# A minibinder against 5-formyltetrahydrofolate cyclo-ligase

One tyrosine on the target does two jobs: it hydrogen-bonds to the binder's backbone and lines a pocket that holds a binder phenylalanine. The target is 5-formyltetrahydrofolate cyclo-ligase from Candidatus Atribacteria bacterium HGW-Atribacteria-1, and the binder is a 63-residue chain with four helices and a short strand. All structures and outcomes here are computed, not measured, and real binding may differ.

Target sequence: MSIKMGKNIFVPIILPECINLAPSKIFDFDIELEKGKKGILEPKKEYYRLFPTENIDLIIVPGVAFDLSGNRIGRGFGYYDNFLRKVRSSAKIIALAFEMQIVKKIITDKNDILVHKIITEKRIINSI

Starting binder: MTDEQIKKLVESLRKILTDPDYLEELLAARTSEDFKDRAAAATPFGIFIQGIDDDFFKRLFSQ

Predicted complex (target, then binder):
């Protein structure tokens, strides 16, 4: 029998000295999170708990739009494109999206990492 | 995000930790009563998870 492993949840923080996201572990979602700029939740600085990006198993990635091939449009600053290049090759990248965010074709850089699975309220898209 | 969206996001994150079936149910998109609200709450920023066993991924990606 496999040993049951507990799940740990991390949210992104932006390190001040680079354009990189890093995972920060969260234990208490009521106490440790605050509204950051533009109303997006982020950890309070006293609860920053850096975790190696290469040890993450599953990434639920944000995006403005996705296509059937797993391409993604973000906000254009490249934070997630840079972050996703640092995850290990066996990590899984999944998007939760509304169907209206699914578009026919996105033109992206060939070096960008594809989303593996996109789940909408209407369907599951297995892009790779 | 509205206060209600934040509350639903926090509830979903708590369920991922406490309900052994919830993450798989969410990713299978089968019967989530409030999928739209949870997806909207998750879409603004990423959520990263560690401690997912191989059997979970086999079920999710081998079908």
């Amino acid at each position: 029998m496999s040993i049951k492993m507990g799940k740990n949840i991390f949210v992104p923080i932006i390190l001040p000295e680079c354009i990189n996201l890093a995972p920060s572990k969260i234990f208490d979602f009521d106490i440790e999170l605050e509204k950051g700029k533009k109303g997006i939740l982020e950890p309070k600085k006293e609860y920053y708990r850096l975790f190696p990006t290469e040890n993450i198993d599953l990434i639920i990635v944000p995006g403005v739009a996705f296509d059937l091939s797993g391409n993604r449009i973000g906000r254009g600053f490249g934070y997630y494109d840079n972050f996703l290049r640092k995850v290990r090759s066996s990590a899984k990248i999944i998007a939760l999206a509304f169907e209206m965010q699914i578009v026919k074709k996105i033109i992206t850089d060939k070096n960008d990492i594809l989303v593996h699975k996109i789940i909408t309220e209407k369907r599951i898209i297995n892009s790779i | 995000m509205t206060d209600e969206q934040i509350k639903k996001l926090v509830e979903s994150l708590r369920k991922i930790l406490t309900d052994p079936d919830y993450l798989e149910e969410l990713l299978a998109a089968r019967t989530s009563e409030d999928f739209k609200d949870r997806a909207a709450a998750a879409t603004p920023f990423g959520i990263f998870i560690q401690g997912i066993d191989d059997d979970f991924f086999k079920r999710l990606f081998s079908q």

That tyrosine is target Tyr80, and the pocket holds binder Phe48. Below, residues belong to the binder unless marked as the target's. Each round is compared with the parent sequence, the best design up to that point.

## Helices 1 and 2 and the loop before the strand

Round 1. If Ile16Val is introduced, binding is predicted to weaken. Ile16, on helix 1, rests against target Ile9. Valine is one carbon shorter and may reach it less well, but the variant cannot be placed reliably on the target, so its contacts are unknown.

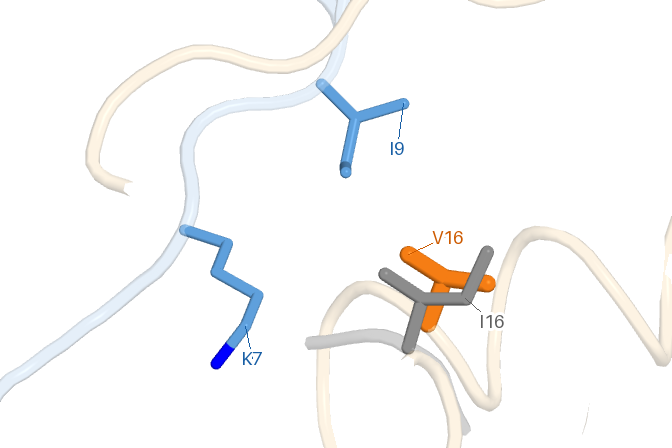
Ile16Val beside target Lys7 and Ile9, with the old side chain gray, the new one orange and target residues blue. In every panel, a dashed line is a polar contact in that particular model; the text goes by what most predictions agree on, which may be fewer bonds.

Round 2. The predicted effect of Leu27Gly on binding is unfavorable. Leu27, on helix 2, lies against target Ile94 and Ile119, and the variant yields no trustworthy complex. Glycine removes the hydrophobic side chain and tends to loosen helices, and either effect could matter.

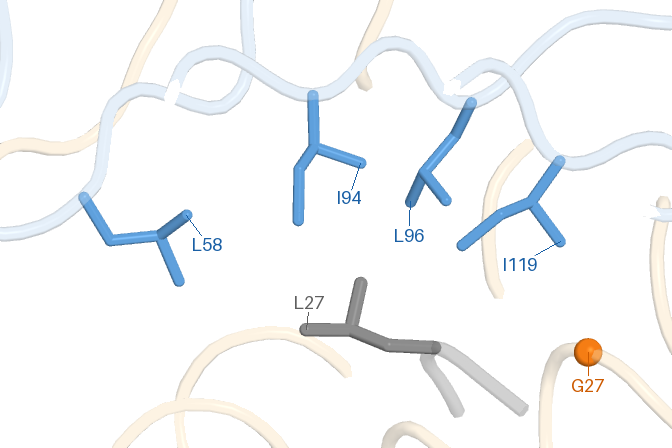
Leu27Gly laid onto the parent's pose, with target Leu58, Ile94, Leu96 and Ile119.

Round 3. Introducing Gly46Ile greatly decreases predicted affinity. Gly46 sits in the loop before the strand, its backbone hydrogen-bonded to target Tyr80. With isoleucine, the binder's placement becomes uncertain. A branched side chain probably lacks room here or resists the required backbone shape.

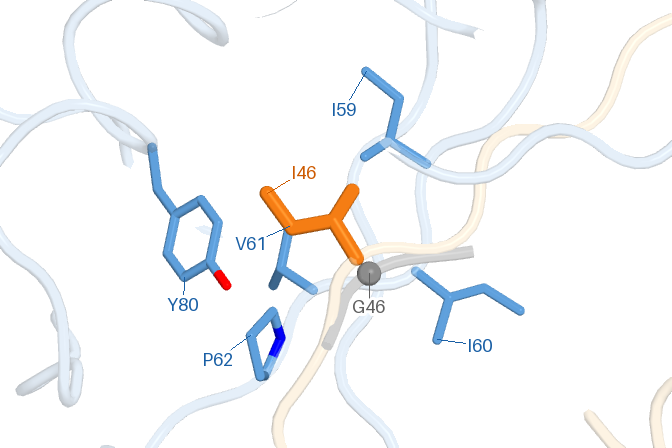
Gly46Ile with target Ile59, Ile60, Val61, Pro62 and Tyr80.

Round 4. If Val10Lys/Phe45Met is applied, binding is expected to go up sharply. On helix 1, Lys10 keeps valine's contact with target Phe29 and adds a salt bridge to target Asp30. Lysine suits this pair, offering a hydrocarbon stem to the ring and a positive tip to the acid.

In the loop, Met45 retains target Val11, Ile40 and Leu41 but gives up target Pro12. Arg14 also gains contact with target Phe29, and Asp53 with target Lys4. This round alone cannot divide the credit, and both swaps enter the parent sequence.

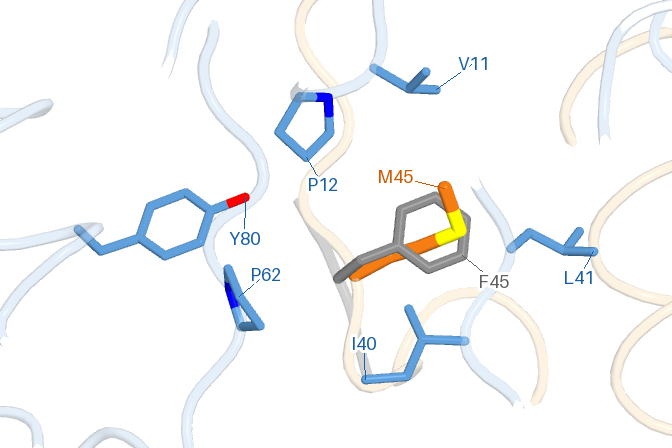
Phe45Met with target Val11, Pro12, Ile40 and Leu41.

## The hydrophobic patch and the loop after the strand

Round 5. If Leu27Ala/Phe61Leu is introduced, binding is predicted to weaken greatly. Leu27 meets target Ile94 and Ile119, while Phe61, on helix 4, meets target Lys92, Ile94, His116 and Lys117. No dependable arrangement emerges for the variant. Shrinking both probably leaves the patch around target Ile94 poorly covered, though neither swap can be blamed alone.

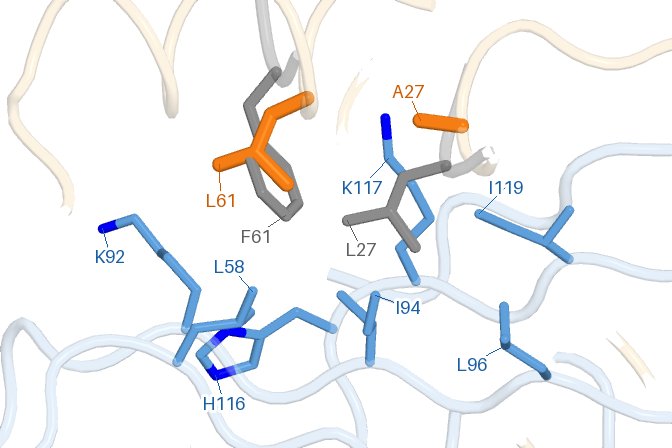
Leu27Ala/Phe61Leu with target Lys92, Ile94, His116, Lys117 and Ile119.

Round 6. The computed effect of Asp53His is essentially null. Asp53, in the loop after the strand, touches target Lys4, whereas histidine finds no lasting partner. That contact appears dispensable, and the parent sequence stays as it is.

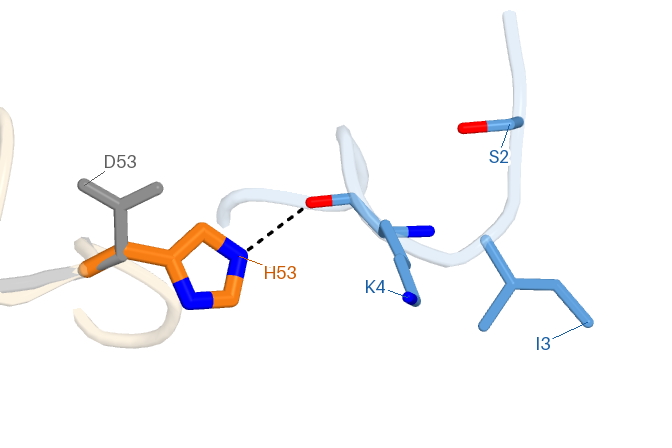
Asp53His with target Ser2, Ile3 and Lys4.

## The face of helix 1

Round 7. Introducing Lys10Val greatly decreases predicted affinity. Valine only grazes target Asp30 and Leu41, losing the salt bridge and the contact with target Phe29. Arg14 also leaves that ring, among other losses. Because Met45 stays in place, this reversal isolates Lys10 as an important contributor in this background.

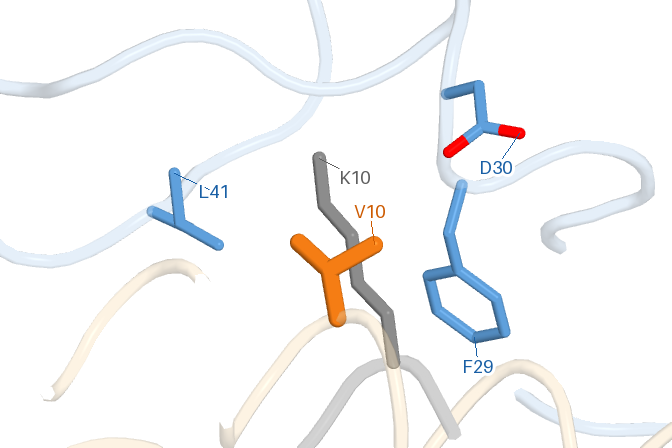
Lys10Val with target Phe29, Asp30 and Leu41.

Round 8. If Ile16Gln is applied, binding is expected to go down steeply. Glutamine loses target Ile9 and finds no stable replacement. Leu13 also leaves that residue, and the Lys10 salt bridge breaks, while Met45 trades target Ile40 for a backbone hydrogen bond to target Tyr80. A polar amide at this hydrophobic spot seems to unsettle helix 1.

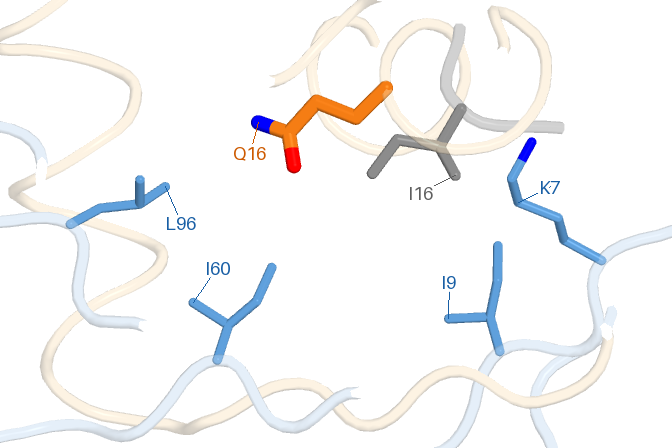
Ile16Gln with target Lys7, Ile9, Ile60 and Leu96.

## The strand and helix 4

Round 9. If Gln50Lys is introduced, predicted binding stays about the same. Both versions of this strand residue pair with the backbone of target Asn8 and touch target Phe10. Lysine drops the additional hydrogen bond to target Asn8 and the contact with target Phe51. It instead bonds to the backbone of target Asn55 and forms a salt bridge with target Asp57, but approaches the like-charged target Arg88. Gains and losses plausibly cancel, and Gln50 stays.

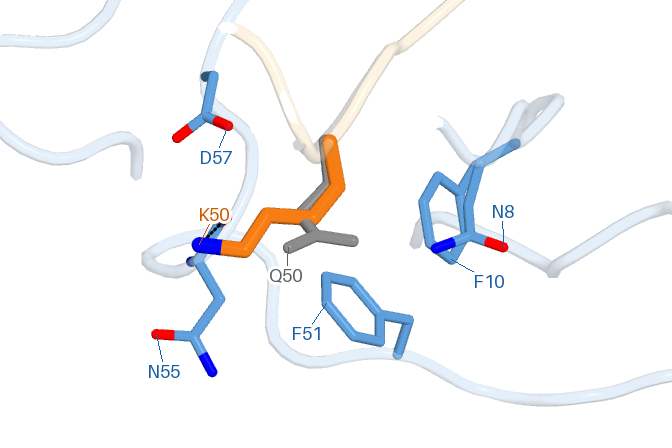
Gln50Lys with target Asn8, Phe10, Phe51, Asn55 and Asp57.

Round 10. The predicted effect of Ile47Leu/Phe56Ile is strongly unfavorable. On the strand, Leu47 keeps isoleucine's backbone pairing and packing with target Ile60. Position 56, on helix 4, has no persistent target contact before or after. Among other shifts, the hydrogen bond to target Tyr80 moves from Gly46 to Met45. These contacts do not explain so large a loss or show which swap causes it.

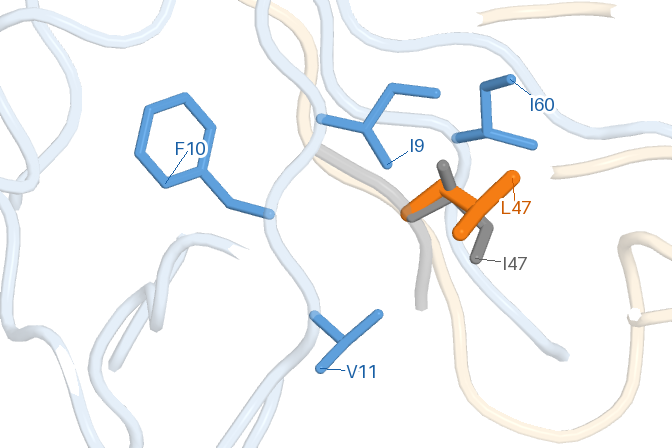
Ile47Leu with target Ile9, Phe10, Val11 and Ile60.

Round 11. Introducing Phe61Trp increases predicted affinity. On helix 4, tryptophan meets the same partners as phenylalanine: target Lys92, Ile94, His116 and Lys117. Its broader ring may cover this surface, including the lysine stems, more fully. Asp53 loses target Lys4, a contact that already seemed dispensable. Trp61 joins the parent sequence.

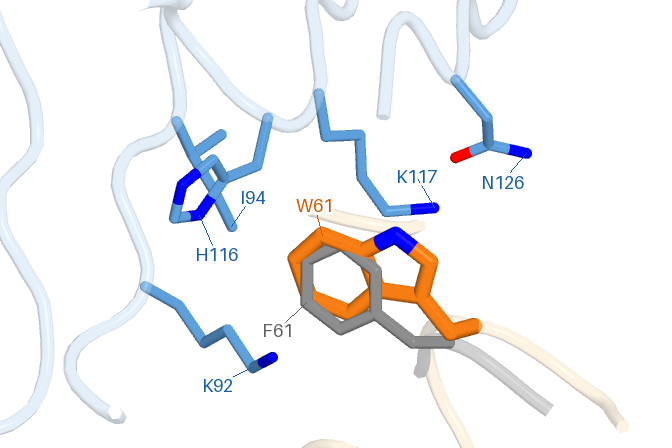
Phe61Trp with target Lys92, Ile94, His116 and Lys117.

## Along helices 1 and 2

Round 12. If Leu13Phe is applied, binding is expected to go down. Leu13, on helix 1, touches target Ile9 and Phe29, and phenylalanine adds target Val11 and Leu33. Elsewhere Phe35 gains target Ala97, but Leu17 loses target Lys7 and Ile47 stops packing against target Ile60. The ring may win its contacts by displacing neighbors.

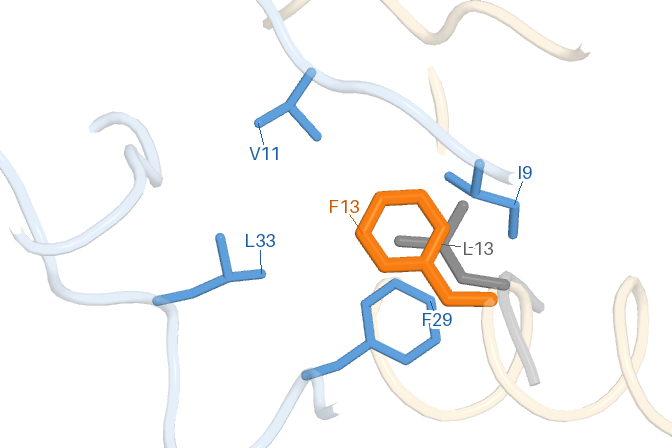
Leu13Phe with target Ile9, Val11, Phe29 and Leu33.

Round 13. If Leu23Trp is introduced, binding is predicted to weaken greatly. Leu23, on helix 2, leans on target Lys7, whereas tryptophan reaches target Leu58 and Ile60. Meanwhile Leu17, Leu27 and Met45 lose target Lys7, Ile94 and Ile40, respectively. The bulky ring probably acts as a wedge in an already fitted surface.

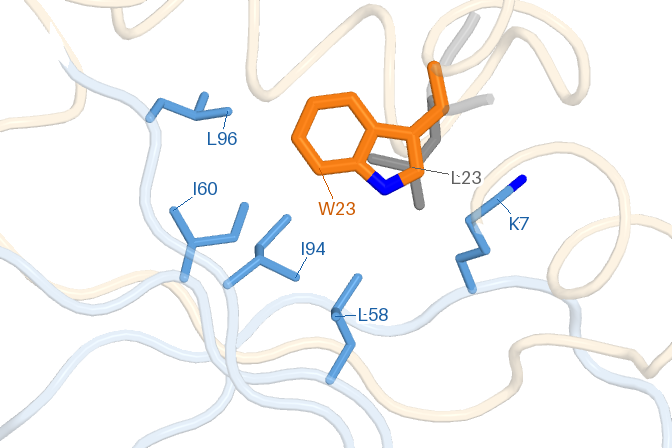
Leu23Trp with target Lys7, Leu58, Ile60 and Ile94.

Round 14. The computed effect of Ala29Ser is about neutral. In the loop after helix 2, either residue only brushes target Ile119 and Thr120, so the added hydroxyl apparently has little to do. Phe35 gains target Ala97, while Ile47 loses its packing against target Ile60. The parent sequence keeps alanine.

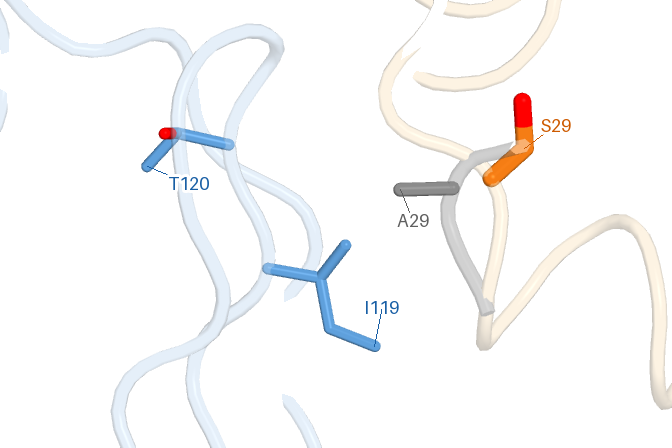
Ala29Ser with target Ile119 and Thr120.

## Helix 3

Round 15. Introducing Arg38Phe increases predicted affinity. Arg38 has no consistent target partner, but phenylalanine settles against target Ile60 and Leu96, whose nonpolar side chains likely suit a ring better than a charge. Pro20 gains a backbone hydrogen bond to target Lys7, and Arg30 reaches target Ile119 and Thr120, although Leu17, Phe35 and Trp61 give up some packing. Phe38 is carried forward.

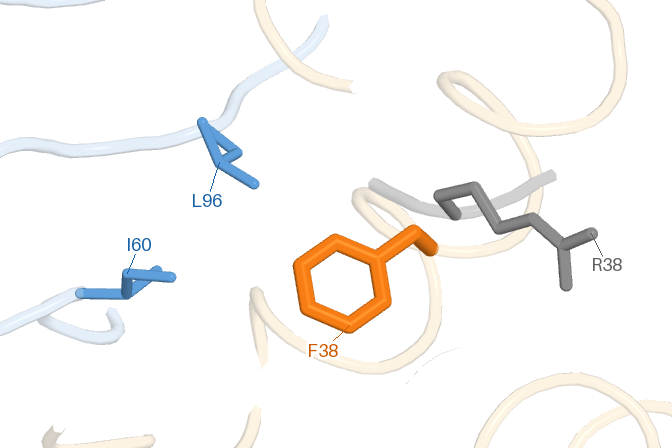
Arg38Phe with target Ile60 and Leu96.

Round 16. If Pro44Gln is applied, binding is expected to go up. Pro44, at the end of helix 3, rests on target Ile40, while glutamine merely skims target Ile40, Pro62 and Arg75. The new contacts appear next door: Ala42 meets target Leu96, and Thr43 hydrogen-bonds to target Gln101 and the backbone of target Gly63. Removing proline's constraint may let the helix end seat better. Gln44 enters the parent sequence.

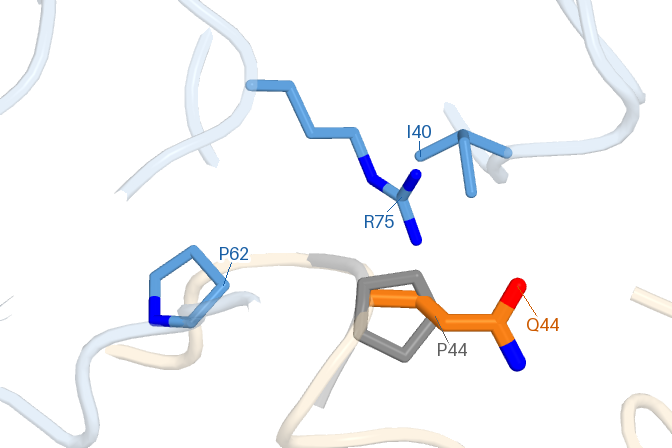
Pro44Gln with target Ile40, Pro62 and Arg75.

## The strand and nearby loops

Round 17. If Ile49Val is introduced, predicted binding stays about the same. Valine preserves the strand's backbone bonds to target Asp57 and Leu58 and its packing against target Lys7 and Leu58. Both residues favor strands, and the extra carbon seems unimportant here. Ile49 is retained.

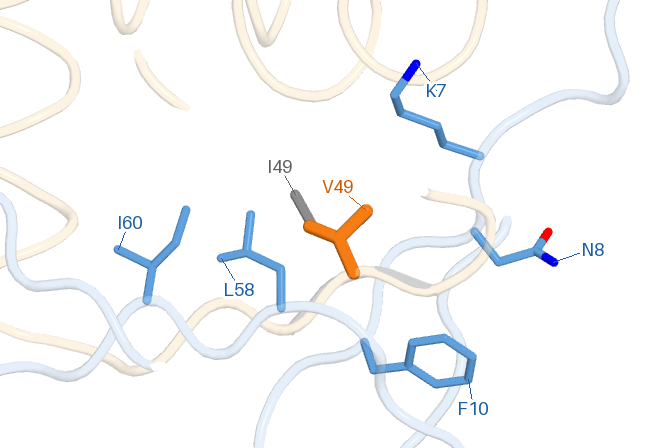
Ile49Val with target Lys7, Asn8, Phe10, Leu58 and Ile60.

Round 18. The predicted effect of Phe38Val/Gly51Trp is unfavorable. Val38 loses target Ile60 and scarcely reaches target Leu96. Trp51, just past the strand, keeps glycine's backbone bond to target Asp57 and adds contact with target Lys7 and Asn8. Despite some gains elsewhere, Thr43 loses the hydrogen bonds it acquired in round 16. Losing the Phe38 ring is a plausible cause, but Trp51 may share the blame.

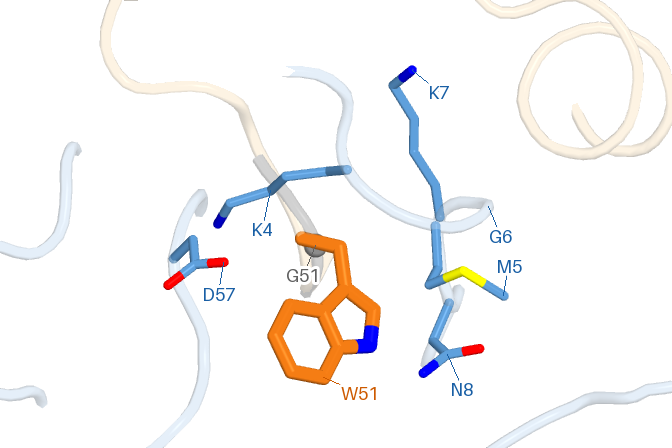
Gly51Trp with target Lys7, Asn8 and Asp57.

Round 19. Introducing Pro20Gln/Ile49Phe leaves predicted affinity roughly unchanged. Gln20, in the loop before helix 2, keeps proline's backbone bond to target Lys7 but loses target Lys4. Phe49 preserves strand pairing and contact with target Leu58, exchanging target Lys7 for target Ile9 and Ile60. Among other shifts, Asp21 loses its salt bridge to target Lys4 and Phe56 gains target Leu58. The changes may offset one another, and neither swap is kept.

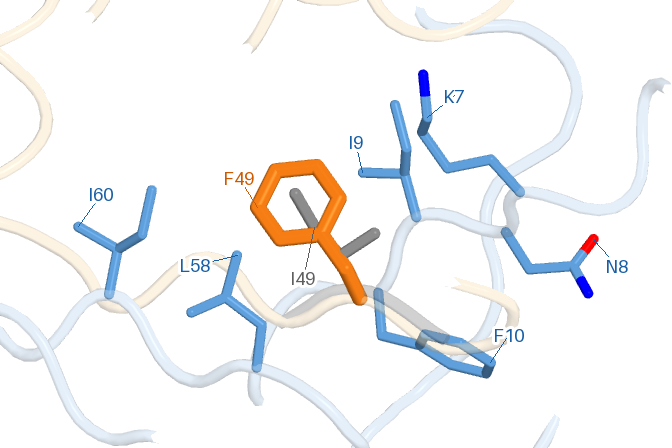
Ile49Phe with target Lys7, Ile9, Leu58 and Ile60.

## The whole interface

The best design is the parent sequence from round 16. It carries Val10Lys/Arg38Phe/Pro44Gln/Phe45Met/Phe61Trp and is predicted to bind far better than the start, with a confidently modelled interface.

Final binder: MTDEQIKKLKESLRKILTDPDYLEELLAARTSEDFKDFAAAATQMGIFIQGIDDDFFKRLWSQ

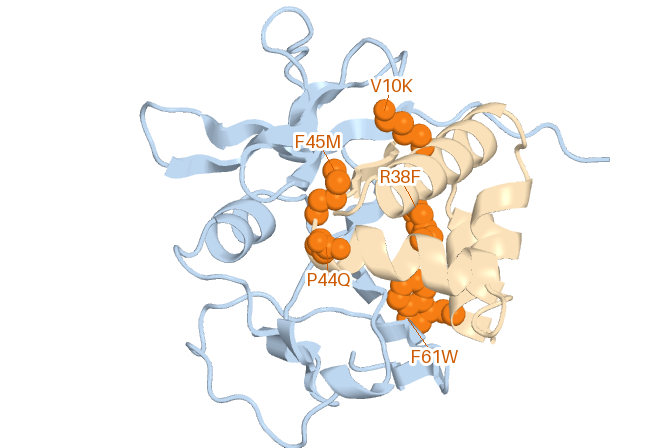
The final complex, with the target pale blue, the binder pale orange and side chains that differ from the start as orange spheres.

The predictions favor a binder whose strand, residues 47 to 50, pairs with the target backbone and sets Phe48 in the pocket by target Tyr80, although Phe48 itself is never varied. On helix 1, they favor Lys10 beside target Phe29 and Asp30, with the aliphatic Leu13 and Ile16 on target Ile9. The hydrophobic surface around target Ile60, Ile94 and Leu96 is best served by Leu27, Phe38 and Trp61, with glutamine preferred to proline at 44.

Positions 29, 49, 50 and 53 tolerate the swaps tried. The predictions argue against replacing Gly46 with a branched residue, shortening Ile16 or making it polar, stripping the side chain from Leu27, and placing large rings at 13 or 23. On this target, an added ring appears to help where it covers available surface and to hurt where it disturbs neighbors that already fit.